# Reading an antibody interface with ThiS

The target is ThiS, a thiamine biosynthesis protein from Actinomycetes. The site spans β-strands and loops, where small hydrophobic residues and glycines lie among acidic side chains.

Target sequence: MELTVNGDTVQIDGPVDVPKLLAHMGFPDRGIAVAVDGVVRPKTLWSEEIGDYSEIDVLTAVQGG

Starting antibody Fv: VH: QVQLVQSGAEVKKPGASVKVSCKAFGYDFLTARIHWVRQAPGQGLEWVGWIGPVFGIPKYAQKFQGRVTMTRDTSISTAYMELSRLRSDDTAVYYCARQEKPRYRSTLGVWGQGTMVTVSS VL: DIQMTQSPSSVSASVGDRVTIACRASQDVKDVLNWYQQRPGKAPQLLIYAASNLQSGVPSRFSGSGSGTDFTLTINSLQPEDFATYYCQQSKSSLFTFGGGTKLEIK

Every structure and outcome here comes from computational prediction rather than measurement. Binder residues carry H: or L: for the heavy or light chain, target residues have no prefix, and numbering is sequential along each chain. Each design is made from the parent, the best design so far, and compared with it.

At the start, H:Phe55 and H:Val54 cover the patch around Ala35, while H:Trp50 and L:Ser94 lie against Gly7. H:Arg33, H:Gln99 and H:Lys101 gather around Glu55, and H:Tyr104 meets Tyr53.

## The Ala35 patch and Tyr53

Q: Is my colleague right that H:p.Phe55Val binds more poorly than the parent?

A: Yes, predicted binding is weaker, and the parent stays. The CDR-H2 phenylalanine covers Ala33, Val34, Ala35, Asp57 and Leu59. With valine, no reliable pose emerges, probably because the short side chain cannot span this strand surface.

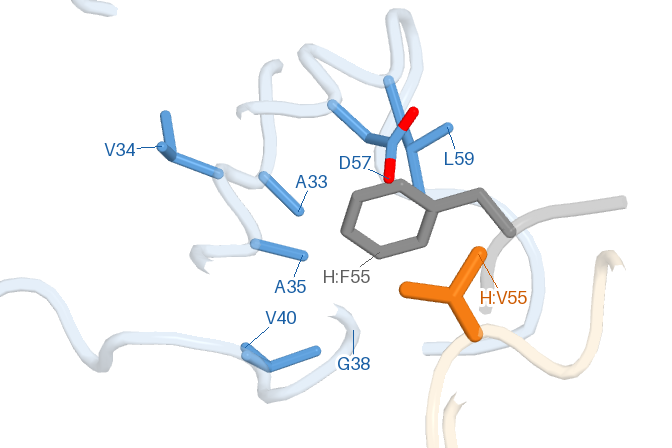
H:p.Phe55Val is shown with the old side chain gray, the new one orange, and target residues including Ala33, Ala35 and Leu59 blue. Here and below, any dashes link polar atoms that lie close in one sampled model; the text follows the consensus of the predictions, so the two can differ.

Q: Would ordering H:p.Leu30Tyr with H:p.Val54Met give me a better binder?

A: No, a worse one is predicted, so neither edit is kept. H:Leu30 in CDR-H1 only grazes Gly38, while H:Val54 in CDR-H2 fits against Ala35 and Gly38. Larger residues may crowd this spot, but the complex is too uncertain to tell.

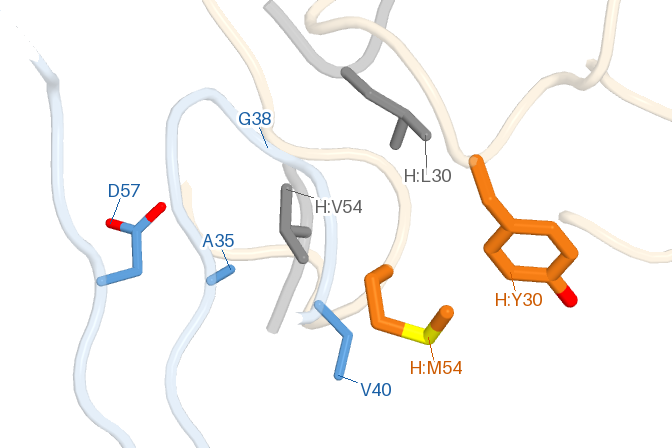
H:p.Leu30Tyr and H:p.Val54Met appear with Ala35, Gly38, Val40 and Asp57.

Q: Does L:p.Val32Phe compromise recognition of the target?

A: No, predicted recognition improves greatly, and this becomes the parent. The CDR-L1 valine makes no consistent contact, whereas phenylalanine rests against Tyr53. The ring plausibly fills a gap that valine cannot reach across. Elsewhere, H:Ile57 gains contact with Asn6.

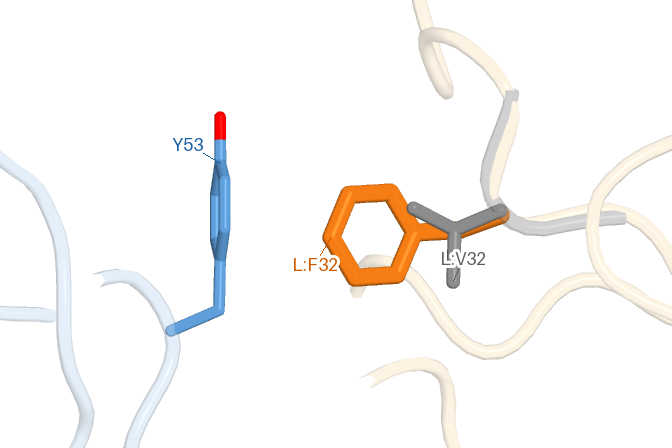
L:p.Val32Phe appears beside Tyr53, with the old binder laid onto the new pose.

## The Gly7 loop and Glu55

Q: Would H:p.Trp50Leu with H:p.Phe55Tyr disrupt binding?

A: Yes, modelled binding is severely disrupted, and both edits are dropped. In the parent's CDR-H2, tryptophan lies on Gly7 and phenylalanine on the Ala35 patch. The variant cannot be placed reliably. Losing a broad ring or burying a hydroxyl could each be costly.

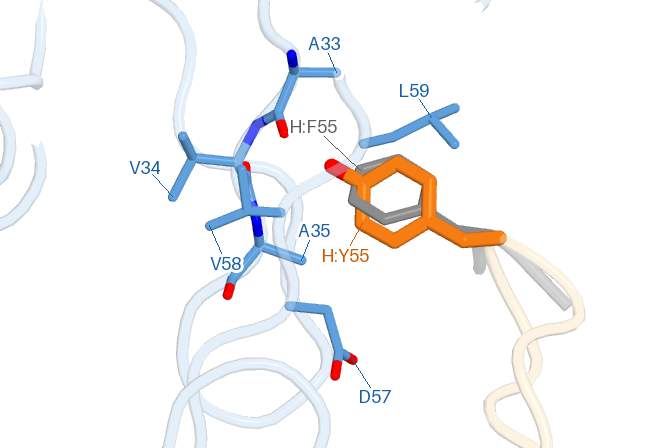
H:p.Phe55Tyr appears with Ala33, Ala35 and Leu59, with the variant laid onto the earlier pose.

Q: What do H:p.Leu30Thr and H:p.Ser106Arg together do to binding?

A: They greatly enhance predicted binding, and both are carried forward. In CDR-H3, serine's hydrogen bond to Glu55 gives way to arginine's salt bridge and packing there. H:Thr30 brushes Gly38 just as leucine does. Charge pairing is a likely explanation, though neither edit is tested alone.

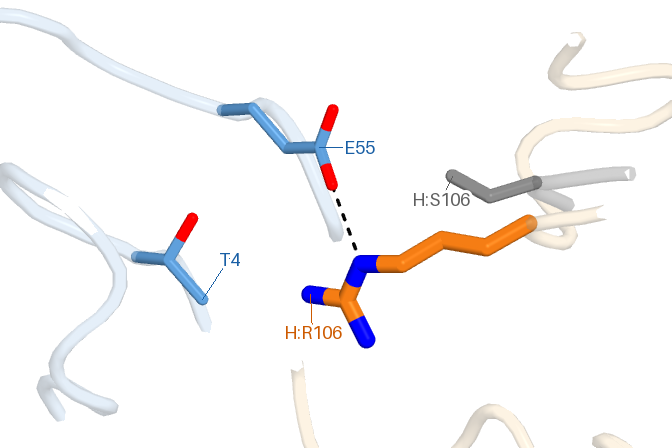
H:p.Ser106Arg appears with Thr4 and Glu55.

Q: Does H:p.Phe55Ile with H:p.Lys59Glu bind more poorly, as my colleague thinks?

A: Yes, far more poorly in the prediction, so the parent stands. H:Phe55 covers the hydrophobic patch, and H:Lys59, also in CDR-H2, forms a salt bridge with Asp8. The variant has no dependable pose. Isoleucine may cover less surface, and glutamate may repel Asp8.

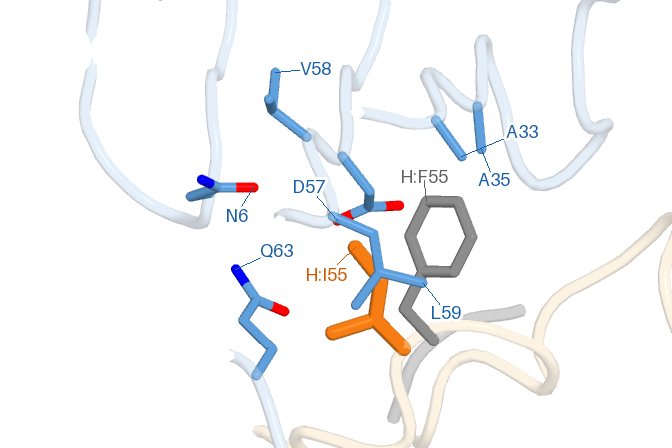
H:p.Phe55Ile appears with Ala33, Ala35, Asp57, Val58 and Leu59.

Q: Would I get a better binder by ordering H:p.Arg33Leu?

A: No, a far worse one is expected, and arginine stays. This CDR-H1 residue lies against Glu55 and pairs with its charge, while leucine only skims Gly7 and Glu55. The pose shifts, and H:Lys101 also loses its Glu55 salt bridge, suggesting that arginine anchors the arrangement.

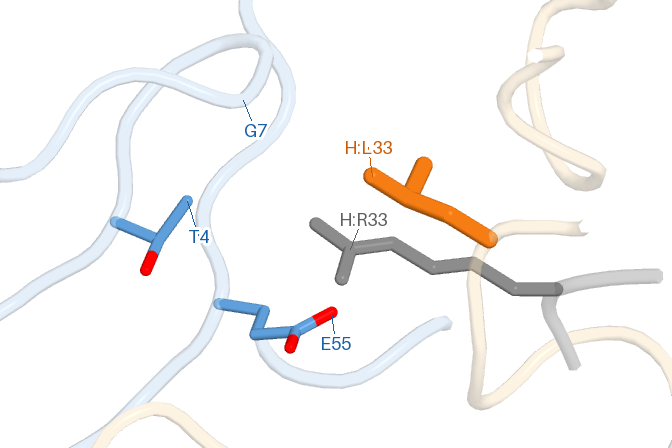
H:p.Arg33Leu appears with Thr4, Gly7 and Glu55.

## Aromatic contacts and Glu2

Q: Is recognition compromised by L:p.Phe32Tyr?

A: Yes, predicted recognition suffers badly, so phenylalanine stays. Its contact with Tyr53 is replaced by tyrosine's hydrogen bond to Glu2 and packing against Glu2 and Thr9. The binder shifts, and H:Lys101 loses Asp37 and the Tyr53 backbone. The hydroxyl seems to favor a poorer overall fit despite its new bond.

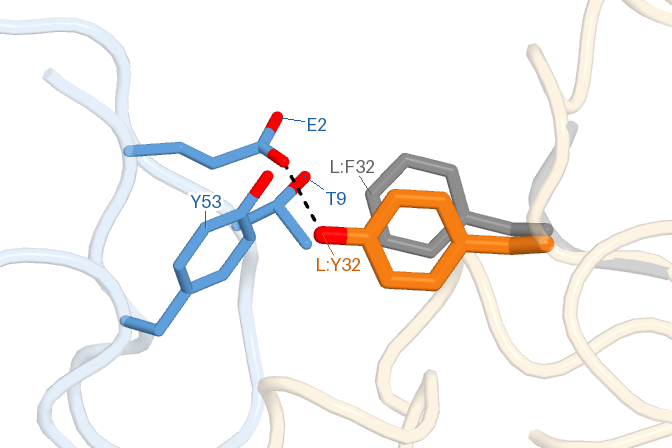
L:p.Phe32Tyr appears with Glu2, Thr9 and Tyr53, with the old binder laid onto the new pose.

Q: Would H:p.Val54Tyr with H:p.Tyr104Thr disrupt binding?

A: Yes, computed binding falls sharply, and neither edit is kept. H:Tyr54 meets Val40 instead of Ala35 and Gly38, perhaps being too large for valine's place. In CDR-H3, threonine gives up faint contacts with Asp37, Asp52 and Tyr53. H:Lys101 also loses its Asp37 salt bridge. Either edit could be responsible.

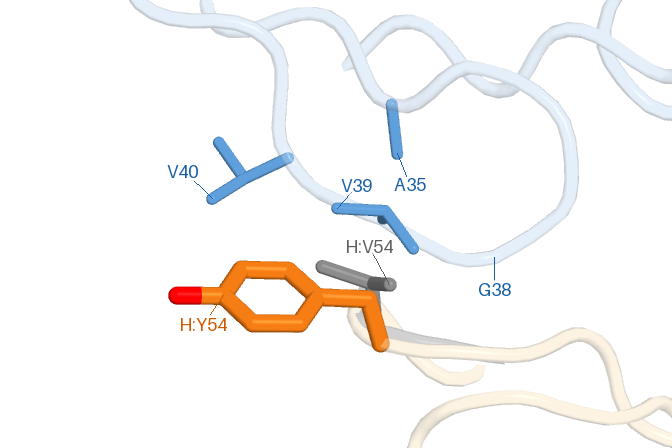
H:p.Val54Tyr appears with Ala35, Gly38, Val39 and Val40.

Q: What does H:p.Trp50Leu do on its own?

A: It impairs predicted binding, so tryptophan stays. Leucine loses the Gly7 contact, and a new hydrogen bond from H:Arg33 to Thr4 does not compensate. Glycine leaves its backbone exposed, which probably suits a broad, flat ring.

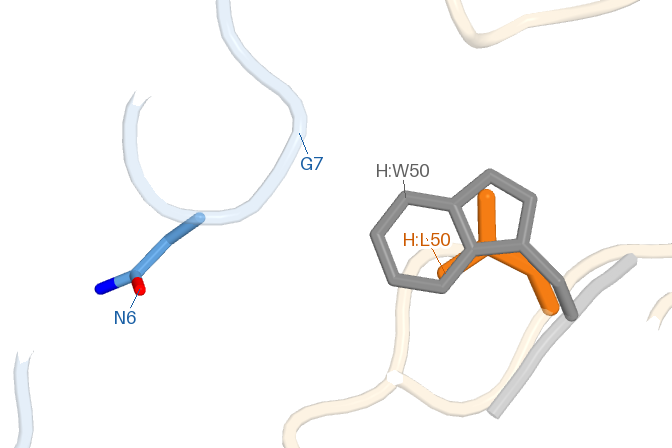
H:p.Trp50Leu appears with Asn6 and Gly7.

Q: My colleague thinks L:p.Lys92Arg binds more poorly than the parent. Is that true?

A: No, predicted binding is comparable, and the parent is retained. Both residues form a salt bridge from CDR-L3 to Glu2, so either positive group appears to serve.

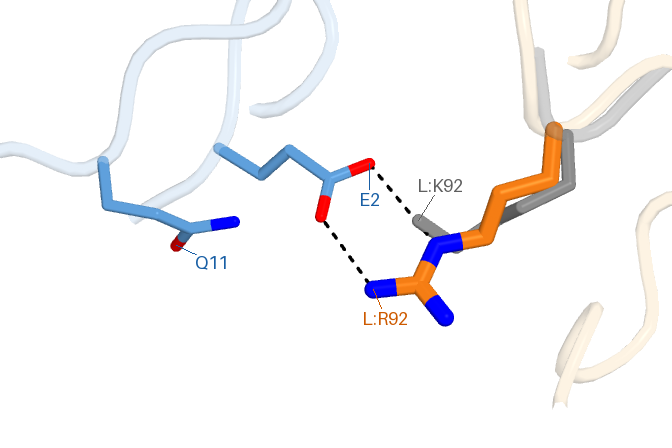
L:p.Lys92Arg appears with Glu2 and Gln11.

## CDR-H2 and CDR-H3 against the strands

Q: Would ordering H:p.Val54Asn with H:p.Phe55Met improve on what I have?

A: No, the predicted binder is much worse, and both edits are dropped. Asparagine trades valine's packing for a hydrogen bond to the Gly38 backbone. Methionine reaches most of phenylalanine's partners but misses Val58, and H:Lys101 loses its Glu55 salt bridge. A polar residue beside a flexible one may cover this patch less snugly, though their effects cannot be separated.

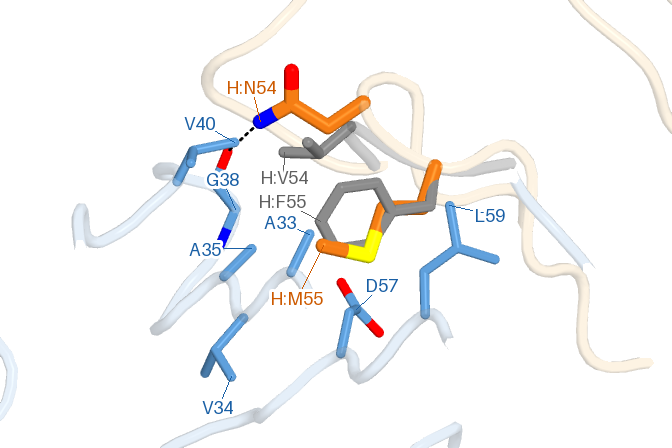
H:p.Val54Asn and H:p.Phe55Met appear with Ala33, Ala35, Gly38 and Leu59.

Q: Does H:p.Gln99Asn compromise recognition?

A: Yes, modelled recognition is heavily compromised, so glutamine stays. Both amides hydrogen-bond from CDR-H3 to Glu55, so that contact does not explain the loss. However, H:Lys101 loses its bonds to Asp37 and the Tyr53 backbone and its packing against Glu55. The shorter side chain may pull the loop out of position.

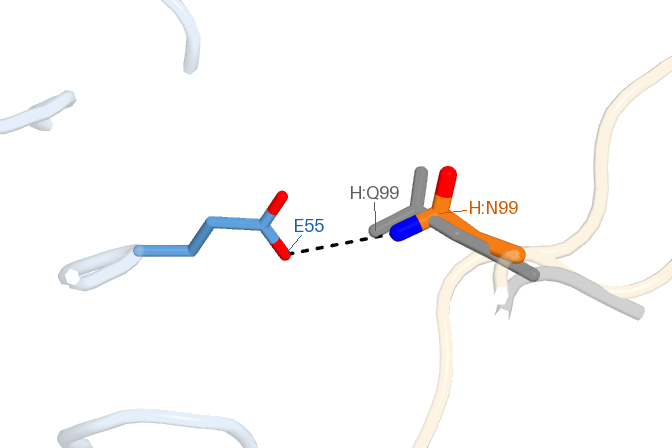
H:p.Gln99Asn appears with Glu55.

Q: Would H:p.Arg106Phe disrupt binding?

A: Yes, predicted binding is far weaker, and arginine stays. Phenylalanine touches Thr4 and Glu55 but cannot replace the salt bridge. The pose moves, and H:Trp50 leaves Gly7. Bulk apparently cannot stand in for charge here.

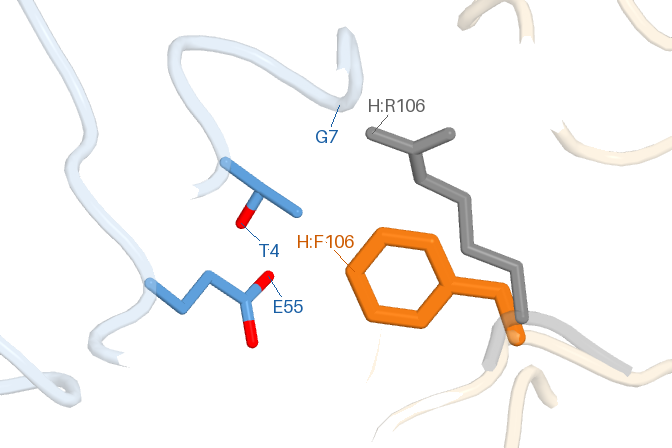
H:p.Arg106Phe appears with Thr4, Gly7 and Glu55, with the old binder laid onto the new pose.

Q: What does H:p.Gly52Ala do to binding?

A: It enhances predicted binding and is kept. The CDR-H2 glycine has no consistent contact, whereas alanine lightly touches Asp57, and H:Val54 now rests against Asp57 too. The methyl group may fill a small space or steady the loop.

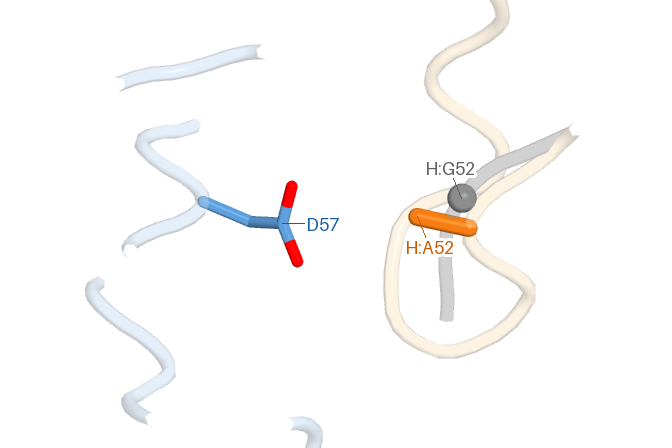
H:p.Gly52Ala appears with Asp57.

## The whole interface

The best design carries L:p.Val32Phe, H:p.Leu30Thr, H:p.Ser106Arg and H:p.Gly52Ala. Its interface is modelled with confidence, and it is predicted to bind far better than the start.

Final sequence: VH: QVQLVQSGAEVKKPGASVKVSCKAFGYDFTTARIHWVRQAPGQGLEWVGWIAPVFGIPKYAQKFQGRVTMTRDTSISTAYMELSRLRSDDTAVYYCARQEKPRYRRTLGVWGQGTMVTVSS VL: DIQMTQSPSSVSASVGDRVTIACRASQDVKDFLNWYQQRPGKAPQLLIYAASNLQSGVPSRFSGSGSGTDFTLTINSLQPEDFATYYCQQSKSSLFTFGGGTKLEIK

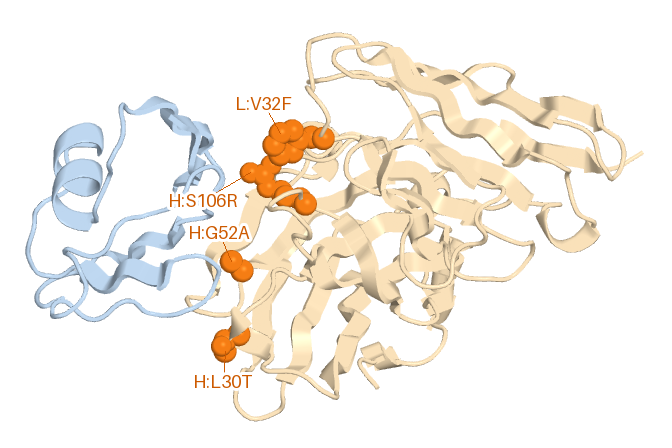
The final complex shows the target in pale blue and the binder in pale orange, with side chains that differ from the start as orange spheres.

The predictions favor positive and polar side chains around Glu55: H:Arg33, H:Lys101 and H:Arg106, with the full reach of H:Gln99. H:Lys59 pairs with Asp8, and either lysine or arginine at L:92 serves Glu2. They also favor aromatic rings, with phenylalanine at H:55 over the Ala35 patch, tryptophan at H:50 on Gly7, and phenylalanine at L:32 against Tyr53. Compact H:Val54 and H:Ala52 complete the fit near Asp57.

They disfavor shrinking those rings, adding a hydroxyl at L:32, shortening H:Gln99, or replacing the arginines at Glu55 with hydrophobic residues. Bulky or polar residues at H:54 and an acid at H:59 also look unfavorable, although that evidence comes only from paired edits.